Minibinder variants against an ArsR family regulator

The target is a bacterial transcriptional regulator of the ArsR family.

Target sequence: MEGTVRLFKALGDTTRLRLLSLLLQGEQCVCDLMFALQLPQSTVSRHLAYLKNSGWVKDCRRGVWSYYRIVGSSRPAHSQLLEILKTHLSGMEEIQEDLERLNQRLQIRKSDRCG

Starting minibinder sequence: QSIPEQILGAARDLRNEFRGFRREFRVVEGDDREDYIEAYVEDATEIAEYLLELVDEEPIDTPEAREARAVLEDLLAQLQ

Here is the predicted structure of the unmutated complex.
Amino acid sequence: MEGTVRLFKALGDTTRLRLLSLLLQGEQCVCDLMFALQLPQSTVSRHLAYLKNSGWVKDCRRGVWSYYRIVGSSRPAHSQLLEILKTHLSGMEEIQEDLERLNQRLQIRKSDRCG
Amino acid sequence: QSIPEQILGAARDLRNEFRGFRREFRVVEGDDREDYIEAYVEDATEIAEYLLELVDEEPIDTPEAREARAVLEDLLAQLQ
Repeated sequence: MEGTVRLFKALGDTTRLRLLSLLLQGEQCVCDLMFALQLPQSTVSRHLAYLKNSGWVKDCRRGVWSYYRIVGSSRPAHSQLLEILKTHLSGMEEIQEDLERLNQRLQIRKSDRCG
Repeated sequence: QSIPEQILGAARDLRNEFRGFRREFRVVEGDDREDYIEAYVEDATEIAEYLLELVDEEPIDTPEAREARAVLEDLLAQLQ
């Protein structure tokens, strides 16, 4: 019960929904997320920590840099919510703008380093 | 950038992020405020501890490694 409530509570925030929409495109580092969302590092990191502790994302460290990915789910509620997000967020203008900035950033970046 | 330079850069970035979080924390309102704080502190602590492990694995004691350790240890003290 508590784990499921935590999953739902995490979705009650605009910034966290934007983050999840970007992470649906694959594993991303904090720098690329900051660029895409046009938000400061402290804001992005705070919401990523919330998503991590709610069970939505997991970090993976490569050297000194942290990358985030959506957790593969063993729970039906998680996978069903993820499908709802994929279906209903992709058409929103704000999400499309975030995705466009992410794609621009990734096309320019030539190394696997954040920064 | 050498490995010690990368670790120092990451340590300074984490410090700057924490300073920004502390400023933002003073004005954060809502039902989830305590959850935000707890989640951030847990995540920042894990990152700082990981970076300290990387510093401790460096074979050569460079000025950058020494400064990174100092920054990280101070951060961990503030994170409690």

All structures and outcomes here are computed predictions, not measurements.

1. Q: Binder Glu24, in helix 1, hydrogen-bonds to target Thr43 and forms a salt bridge with target Arg46. Is binding preserved in the E24T variant? A: No, predicted binding is greatly reduced from the start. No reliable complex emerges, probably because threonine is too short and lacks the charge to pair with Arg46.

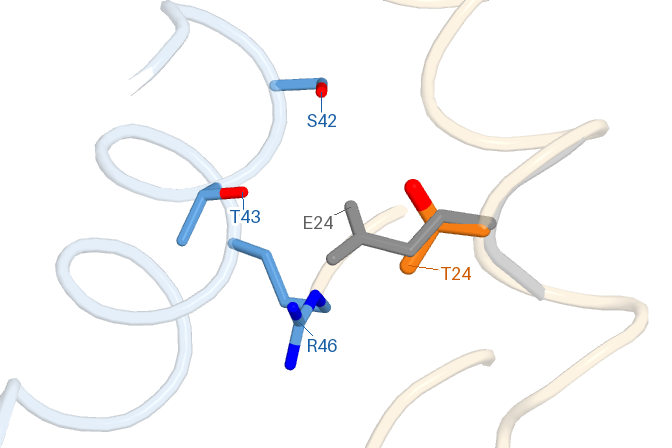
E24T overlaid on the starting pose, with the old side chain gray, the new one orange, and target Ser42, Thr43 and Arg46 blue. These views use one predicted model apiece and draw its polar contacts as dashes; some don't hold up in repeat predictions, and the text doesn't count them.

2. Q: Binder Glu17 lies against target Gln41 and Ser42 and hydrogen-bonds to Ser45; binder Glu46, in helix 2, pairs with target Lys52 near Asp59. Is E17L+E46Q an upgrade or a downgrade? A: A large predicted downgrade. The binding position becomes uncertain. Leucine's side chain cannot hydrogen-bond and glutamine cannot form a salt bridge, so either could be responsible.

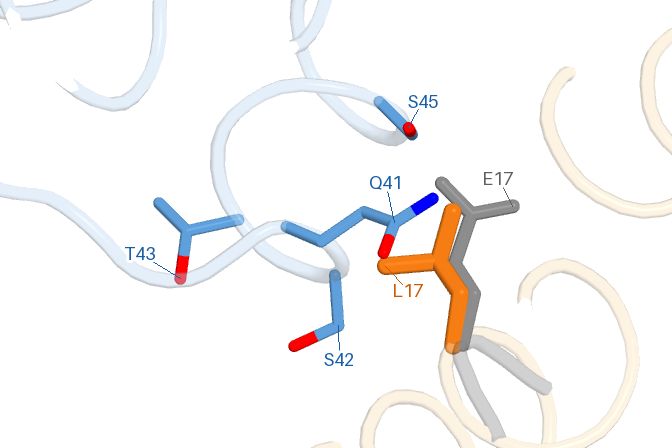
E17L overlaid on the starting pose, with target Gln41, Ser42, Thr43 and Ser45.

3. Q: Binder Ala10 touches target Val64, while Asp32, in a binder loop, pairs with target Lys9 and meets target Tyr50. Should I prioritize A10G+D32L? A: No, predicted binding falls sharply. The variant has no dependable placement; glycine may loosen helix 1, and leucine gives up the charge pair.

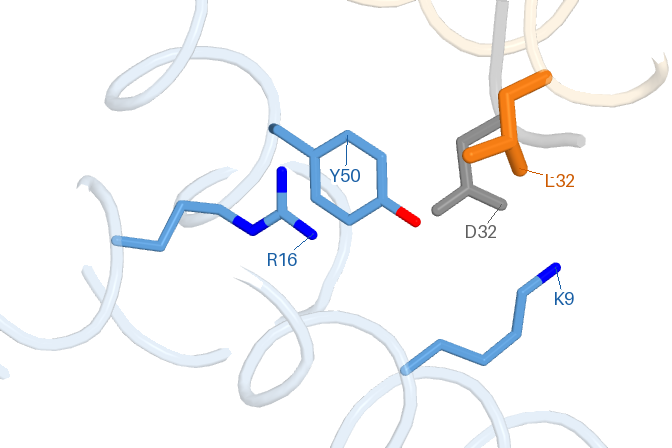
D32L overlaid on the starting pose, with target Lys9, Arg16 and Tyr50.

4. Q: In binder helix 2, Tyr36 hydrogen-bonds to target Asp13 and Arg16 and contacts Arg46, His47 and Tyr50. Binder Asp43 engages target Ala49, Lys52 and Tyr68. What does Y36D+D43G mean for binding? A: Reduced predicted binding. The new contacts are uncertain, but aspartate probably lacks tyrosine's reach, and glycine forfeits a salt bridge and hydrogen bond.

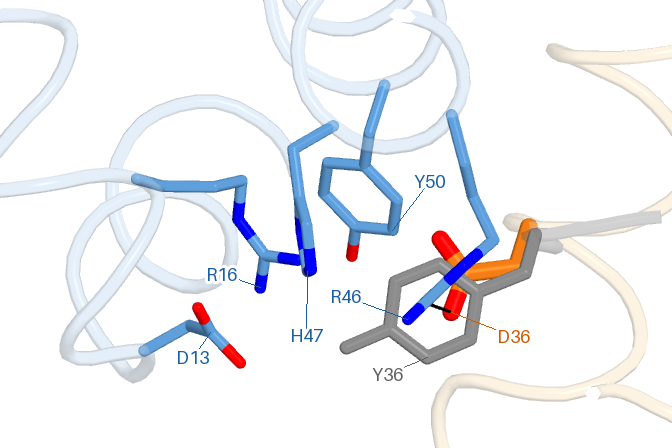
Y36D with target Asp13, Arg16, Arg46, His47 and Tyr50.

5. Q: Binder Glu17 hydrogen-bonds to target Ser45; binder Tyr50 rests on target Arg61 and bonds to the Gly63 backbone. If we make E17R+Y50K, do we lose affinity? A: Yes, predicted affinity falls steeply. No clear binding mode remains. Arginine may fit glutamate's site poorly, or lysine may be a poor replacement for the ring.

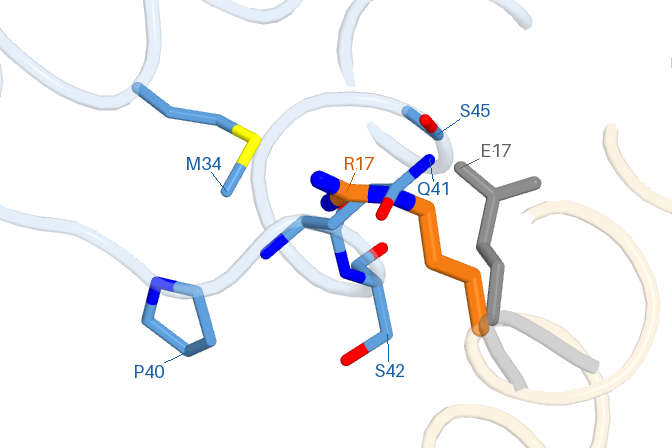
E17R overlaid on the starting pose, near target Gln41, Ser42 and Ser45.

6. Q: Binder Asp35 pairs with target Lys9 and touches target Tyr50; binder Tyr40 leans on target Arg46. Does D35I+Y40E at least match the best design so far? A: No, it is predicted to fall far short. The complex is poorly defined, possibly through loss of the salt bridge, the aromatic packing or both.

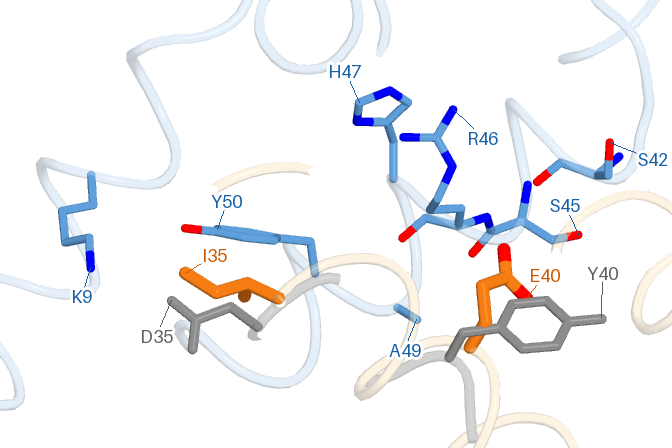
D35I+Y40E overlaid on the starting pose, near target Lys9, Arg46 and Tyr50.

7. Q: Binder Gly20 grazes target Ser42, and binder Leu51 sits against Val64 in a target loop. Is binding preserved in G20H+L51W? A: No, predicted binding is much reduced, and the start remains the best design so far. The variant cannot be placed reliably; either larger side chain might crowd the interface.

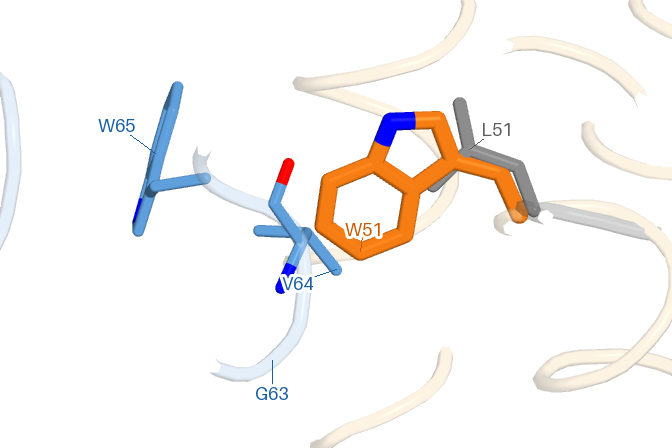
L51W overlaid on the starting pose, with target Gly63, Val64 and Trp65.

8. Q: In binder helix 1, Ile3 makes no consistent contact, and Asp13 only brushes target Gln41 and Trp65. Is I3M+D13N an upgrade or a downgrade? A: A predicted upgrade, and both substitutions are carried forward. Asn13 settles against Trp65, Met3 grazes target Val64, and binder Glu42 gains a hydrogen bond to target Asn53. A neutral amide may suit the aromatic neighbour better than a charge, though neither substitution is tested alone.

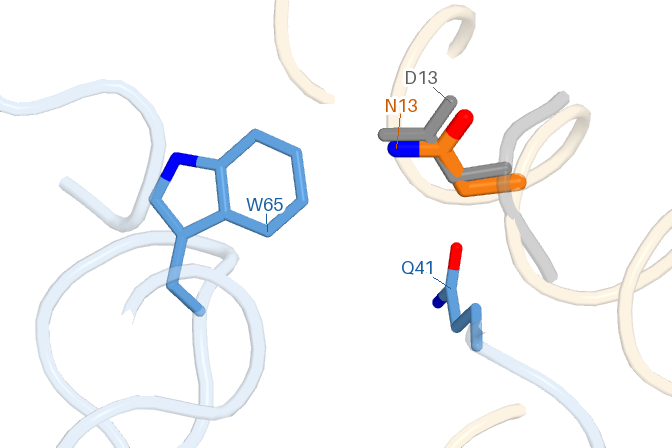
D13N with target Gln41 and Trp65.

9. Q: Ile47, in binder helix 2, lightly touches Arg61 and Ser66 on the target's strands. Should I prioritize I47R? A: Yes, predicted binding rises greatly, and I47R joins the best design so far. Arg47 only skims target Ser45, Arg61, Ser66 and Tyr68, while binder Asp35 and Glu42 lose contacts with target Tyr50 and Asn53, respectively. A long polar side chain may suit this polar patch, but the contacts do not explain so large a gain.

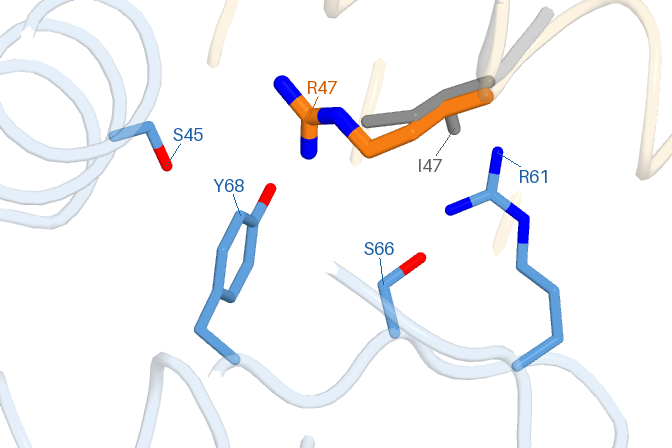
I47R with target Ser45, Arg61, Ser66 and Tyr68.

10. Q: Binder Gln6 touches target Val64, and binder Tyr40 now covers target Ser45 and Arg46. What is the binding consequence of Q6M+Y40R? A: Greatly reduced predicted binding. Met6 keeps the Val64 contact. Arg40 hydrogen-bonds to the target's Ser42 backbone but brings positive charge beside Arg46, a plausible penalty. Binder Ala10 and Asn13 also lose touch with target Trp65.

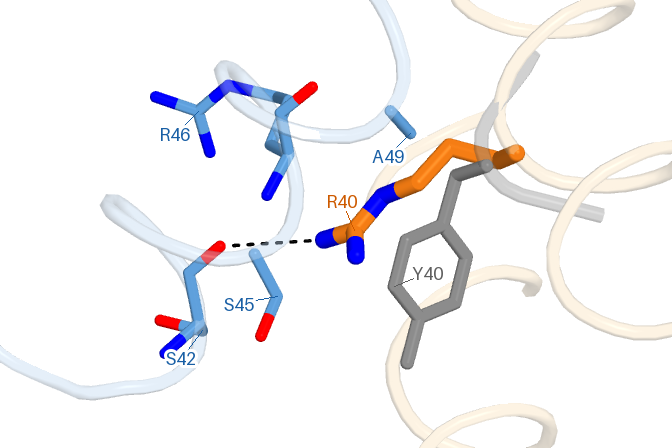
Y40R with target Ser42, Ser45, Arg46 and Ala49.

11. Q: Binder Asn13 hydrogen-bonds to target Gln41 and rests on Trp65; binder Glu24 pairs with target Arg46. Does N13Y+E24I cost affinity? A: Yes, computed affinity drops sharply. Tyr13 contacts target Gln41, Trp65 and Gly115, while Ile24 meets only target Ser42. The missing salt bridge is a likely cause, as with E24T, though tyrosine may contribute.

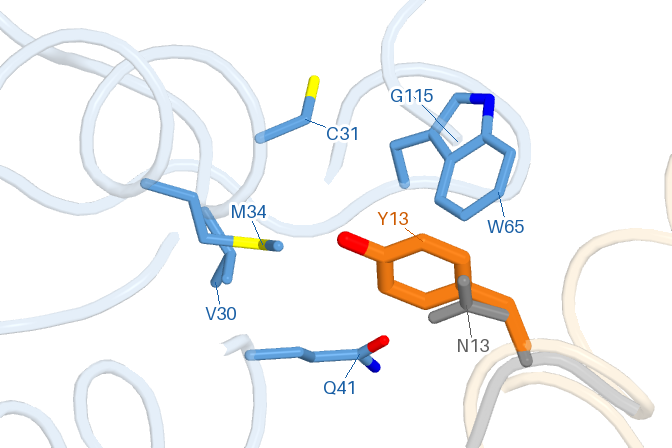
N13Y near target Gln41, Trp65 and Gly115.

12. Q: In binder helix 1, Glu17 hydrogen-bonds to target Gln41 and Ser45, and Phe25 lies against target Arg46. I need to equal the best design so far; does E17S+F25D clear that bar? A: No, the prediction falls far short. Ser17 touches Gln41 without those bonds, and Asp25 has no stable target contact. Serine is probably too short, and position 25 may prefer a hydrophobic residue.

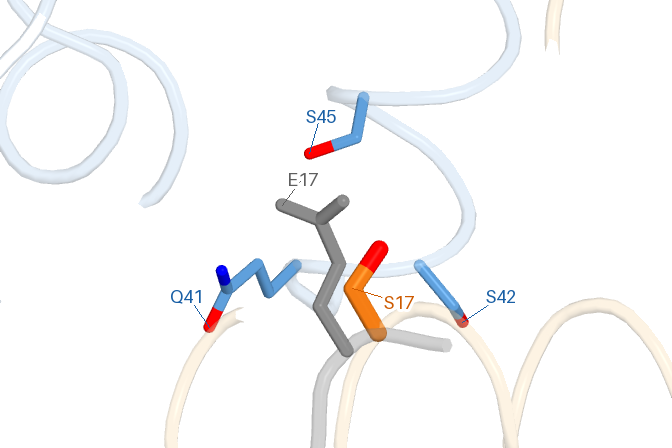
E17S with target Gln41, Ser42 and Ser45.

13. Q: Binder Phe21, in helix 1, presses against target Arg46. Is binding preserved in F21L? A: No, predicted binding is reduced. Leu21 touches target Ser42 and Arg46, but packing against target Trp65 and a hydrogen bond to target Tyr68 disappear. The flat ring may seat the binder better along the arginine.

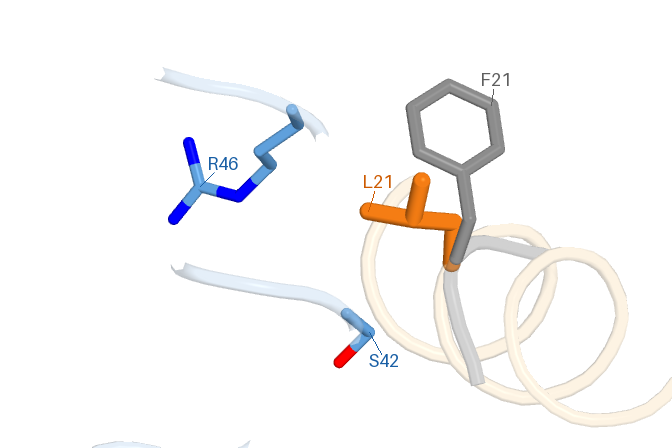
F21L with target Ser42 and Arg46.

14. Q: Binder Tyr36 hydrogen-bonds to target Arg16 and contacts target His47 and Tyr50; binder Tyr40 covers target Ser45 and Arg46. Is Y36T+Y40Q an upgrade or a downgrade? A: A large predicted downgrade. Both new residues touch only Arg46. The smaller side chains probably leave this target helix poorly covered, despite a new salt bridge from binder Glu38 to target Arg6.

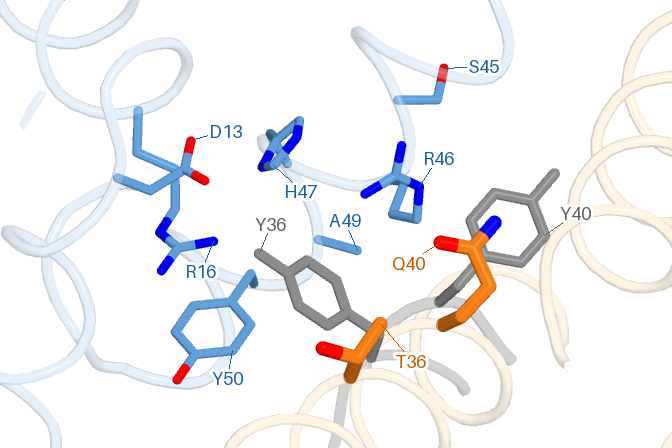
Y36T+Y40Q near target Arg16, Ser45, Arg46, His47 and Tyr50.

15. Q: Binder Ala10 contacts target Val64 and Trp65, and binder Leu51 also meets Val64. Should I prioritize A10E+L51I? A: There is no particular reason to; predicted binding is about unchanged, and the pair is not kept. Both new residues still touch Val64, which may be enough despite lost packing against Trp65.

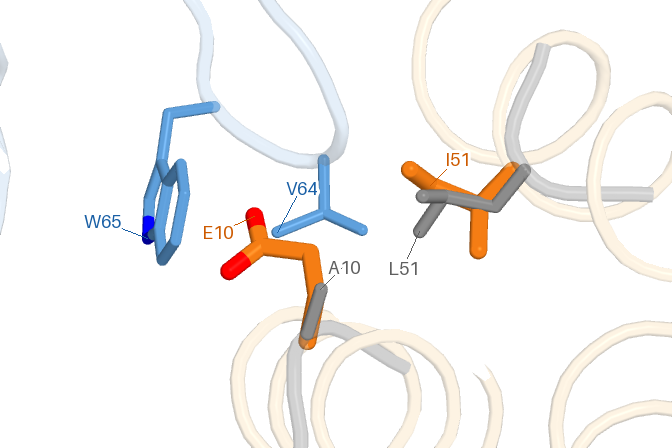
A10E+L51I with target Val64 and Trp65.

16. Q: Binder Met3 brushes target Val64, and binder Glu17 hydrogen-bonds to target Gln41 and Ser45. How does M3L+E17T affect binding? A: Predicted binding is greatly reduced. Leu3 keeps the light contact. Thr17 bonds to Gln41 and touches target Ser42 but misses Ser45, suggesting that reach matters, although the substitutions are not separated.

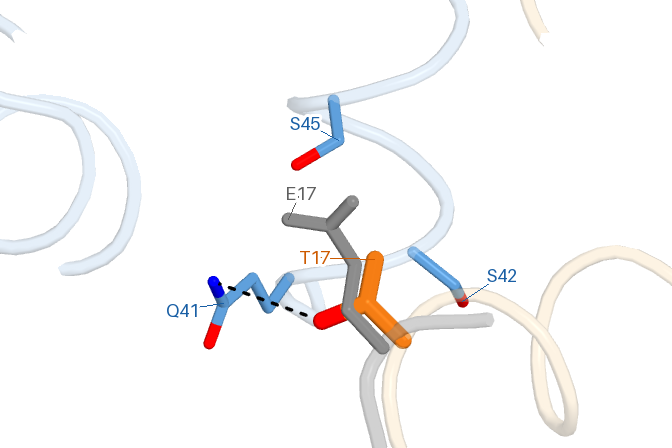
E17T with target Gln41, Ser42 and Ser45.

17. Q: Binder Phe25 lies against target Arg46, and binder Tyr36 engages target Arg16, His47 and Tyr50. If we make F25I+Y36Q, do we lose affinity? A: No, we are predicted to gain it, and both substitutions are kept. Ile25 only grazes Arg46, while Gln36 hydrogen-bonds to it and still touches target Tyr50. Binder Glu24 gains a bond to the target's Thr43 backbone, and binder Asp32 switches from target Lys9 to Arg16. These polar contacts may outweigh the lost aromatic packing, but neither substitution can take sole credit.

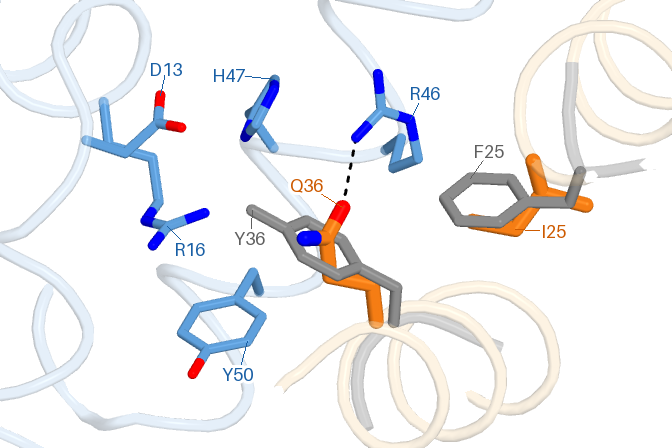
F25I+Y36Q with target Asp13, Arg16, Arg46, His47 and Tyr50.

The best design overall is variant 17, carrying I3M+D13N+F25I+Y36Q+I47R. Its interface is confidently modelled, and it is predicted to bind far better than the start.

Final sequence: QSMPEQILGAARNLRNEFRGFRREIRVVEGDDREDQIEAYVEDATERAEYLLELVDEEPIDTPEAREARAVLEDLLAQLQ

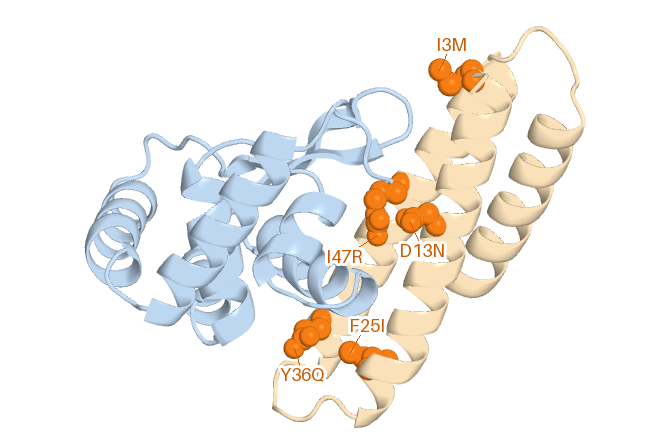
The final complex, with the target pale blue, the binder pale orange and side chains that differ from the start as orange spheres.

The predictions favor a binder that meets the target helix around Ser45 and Arg46 with far-reaching polar groups and some aromatic packing. Single substitutions support the binder's Glu24 for its salt bridge, Phe21 for its ring, and Arg47, whose benefit is unexplained. Paired substitutions suggest, less firmly, glutamate at binder position 17, neutral amides at 13 and 36, a hydrophobic residue at 25 and tyrosine at 40.

Around this centre, the favored design sets binder Asp32, Asp35, Asp43 and Glu46 against target Arg16, Lys9 and Lys52. Binder Gln6, Ala10, Leu51 and Leu54 surround target Val64, where some variation is tolerated, and binder Tyr50 rests on target Arg61. The predictions argue against shortening binder residues 17 or 24, removing the acidic partners of the target's basic residues, or placing positive charge beside target Arg46.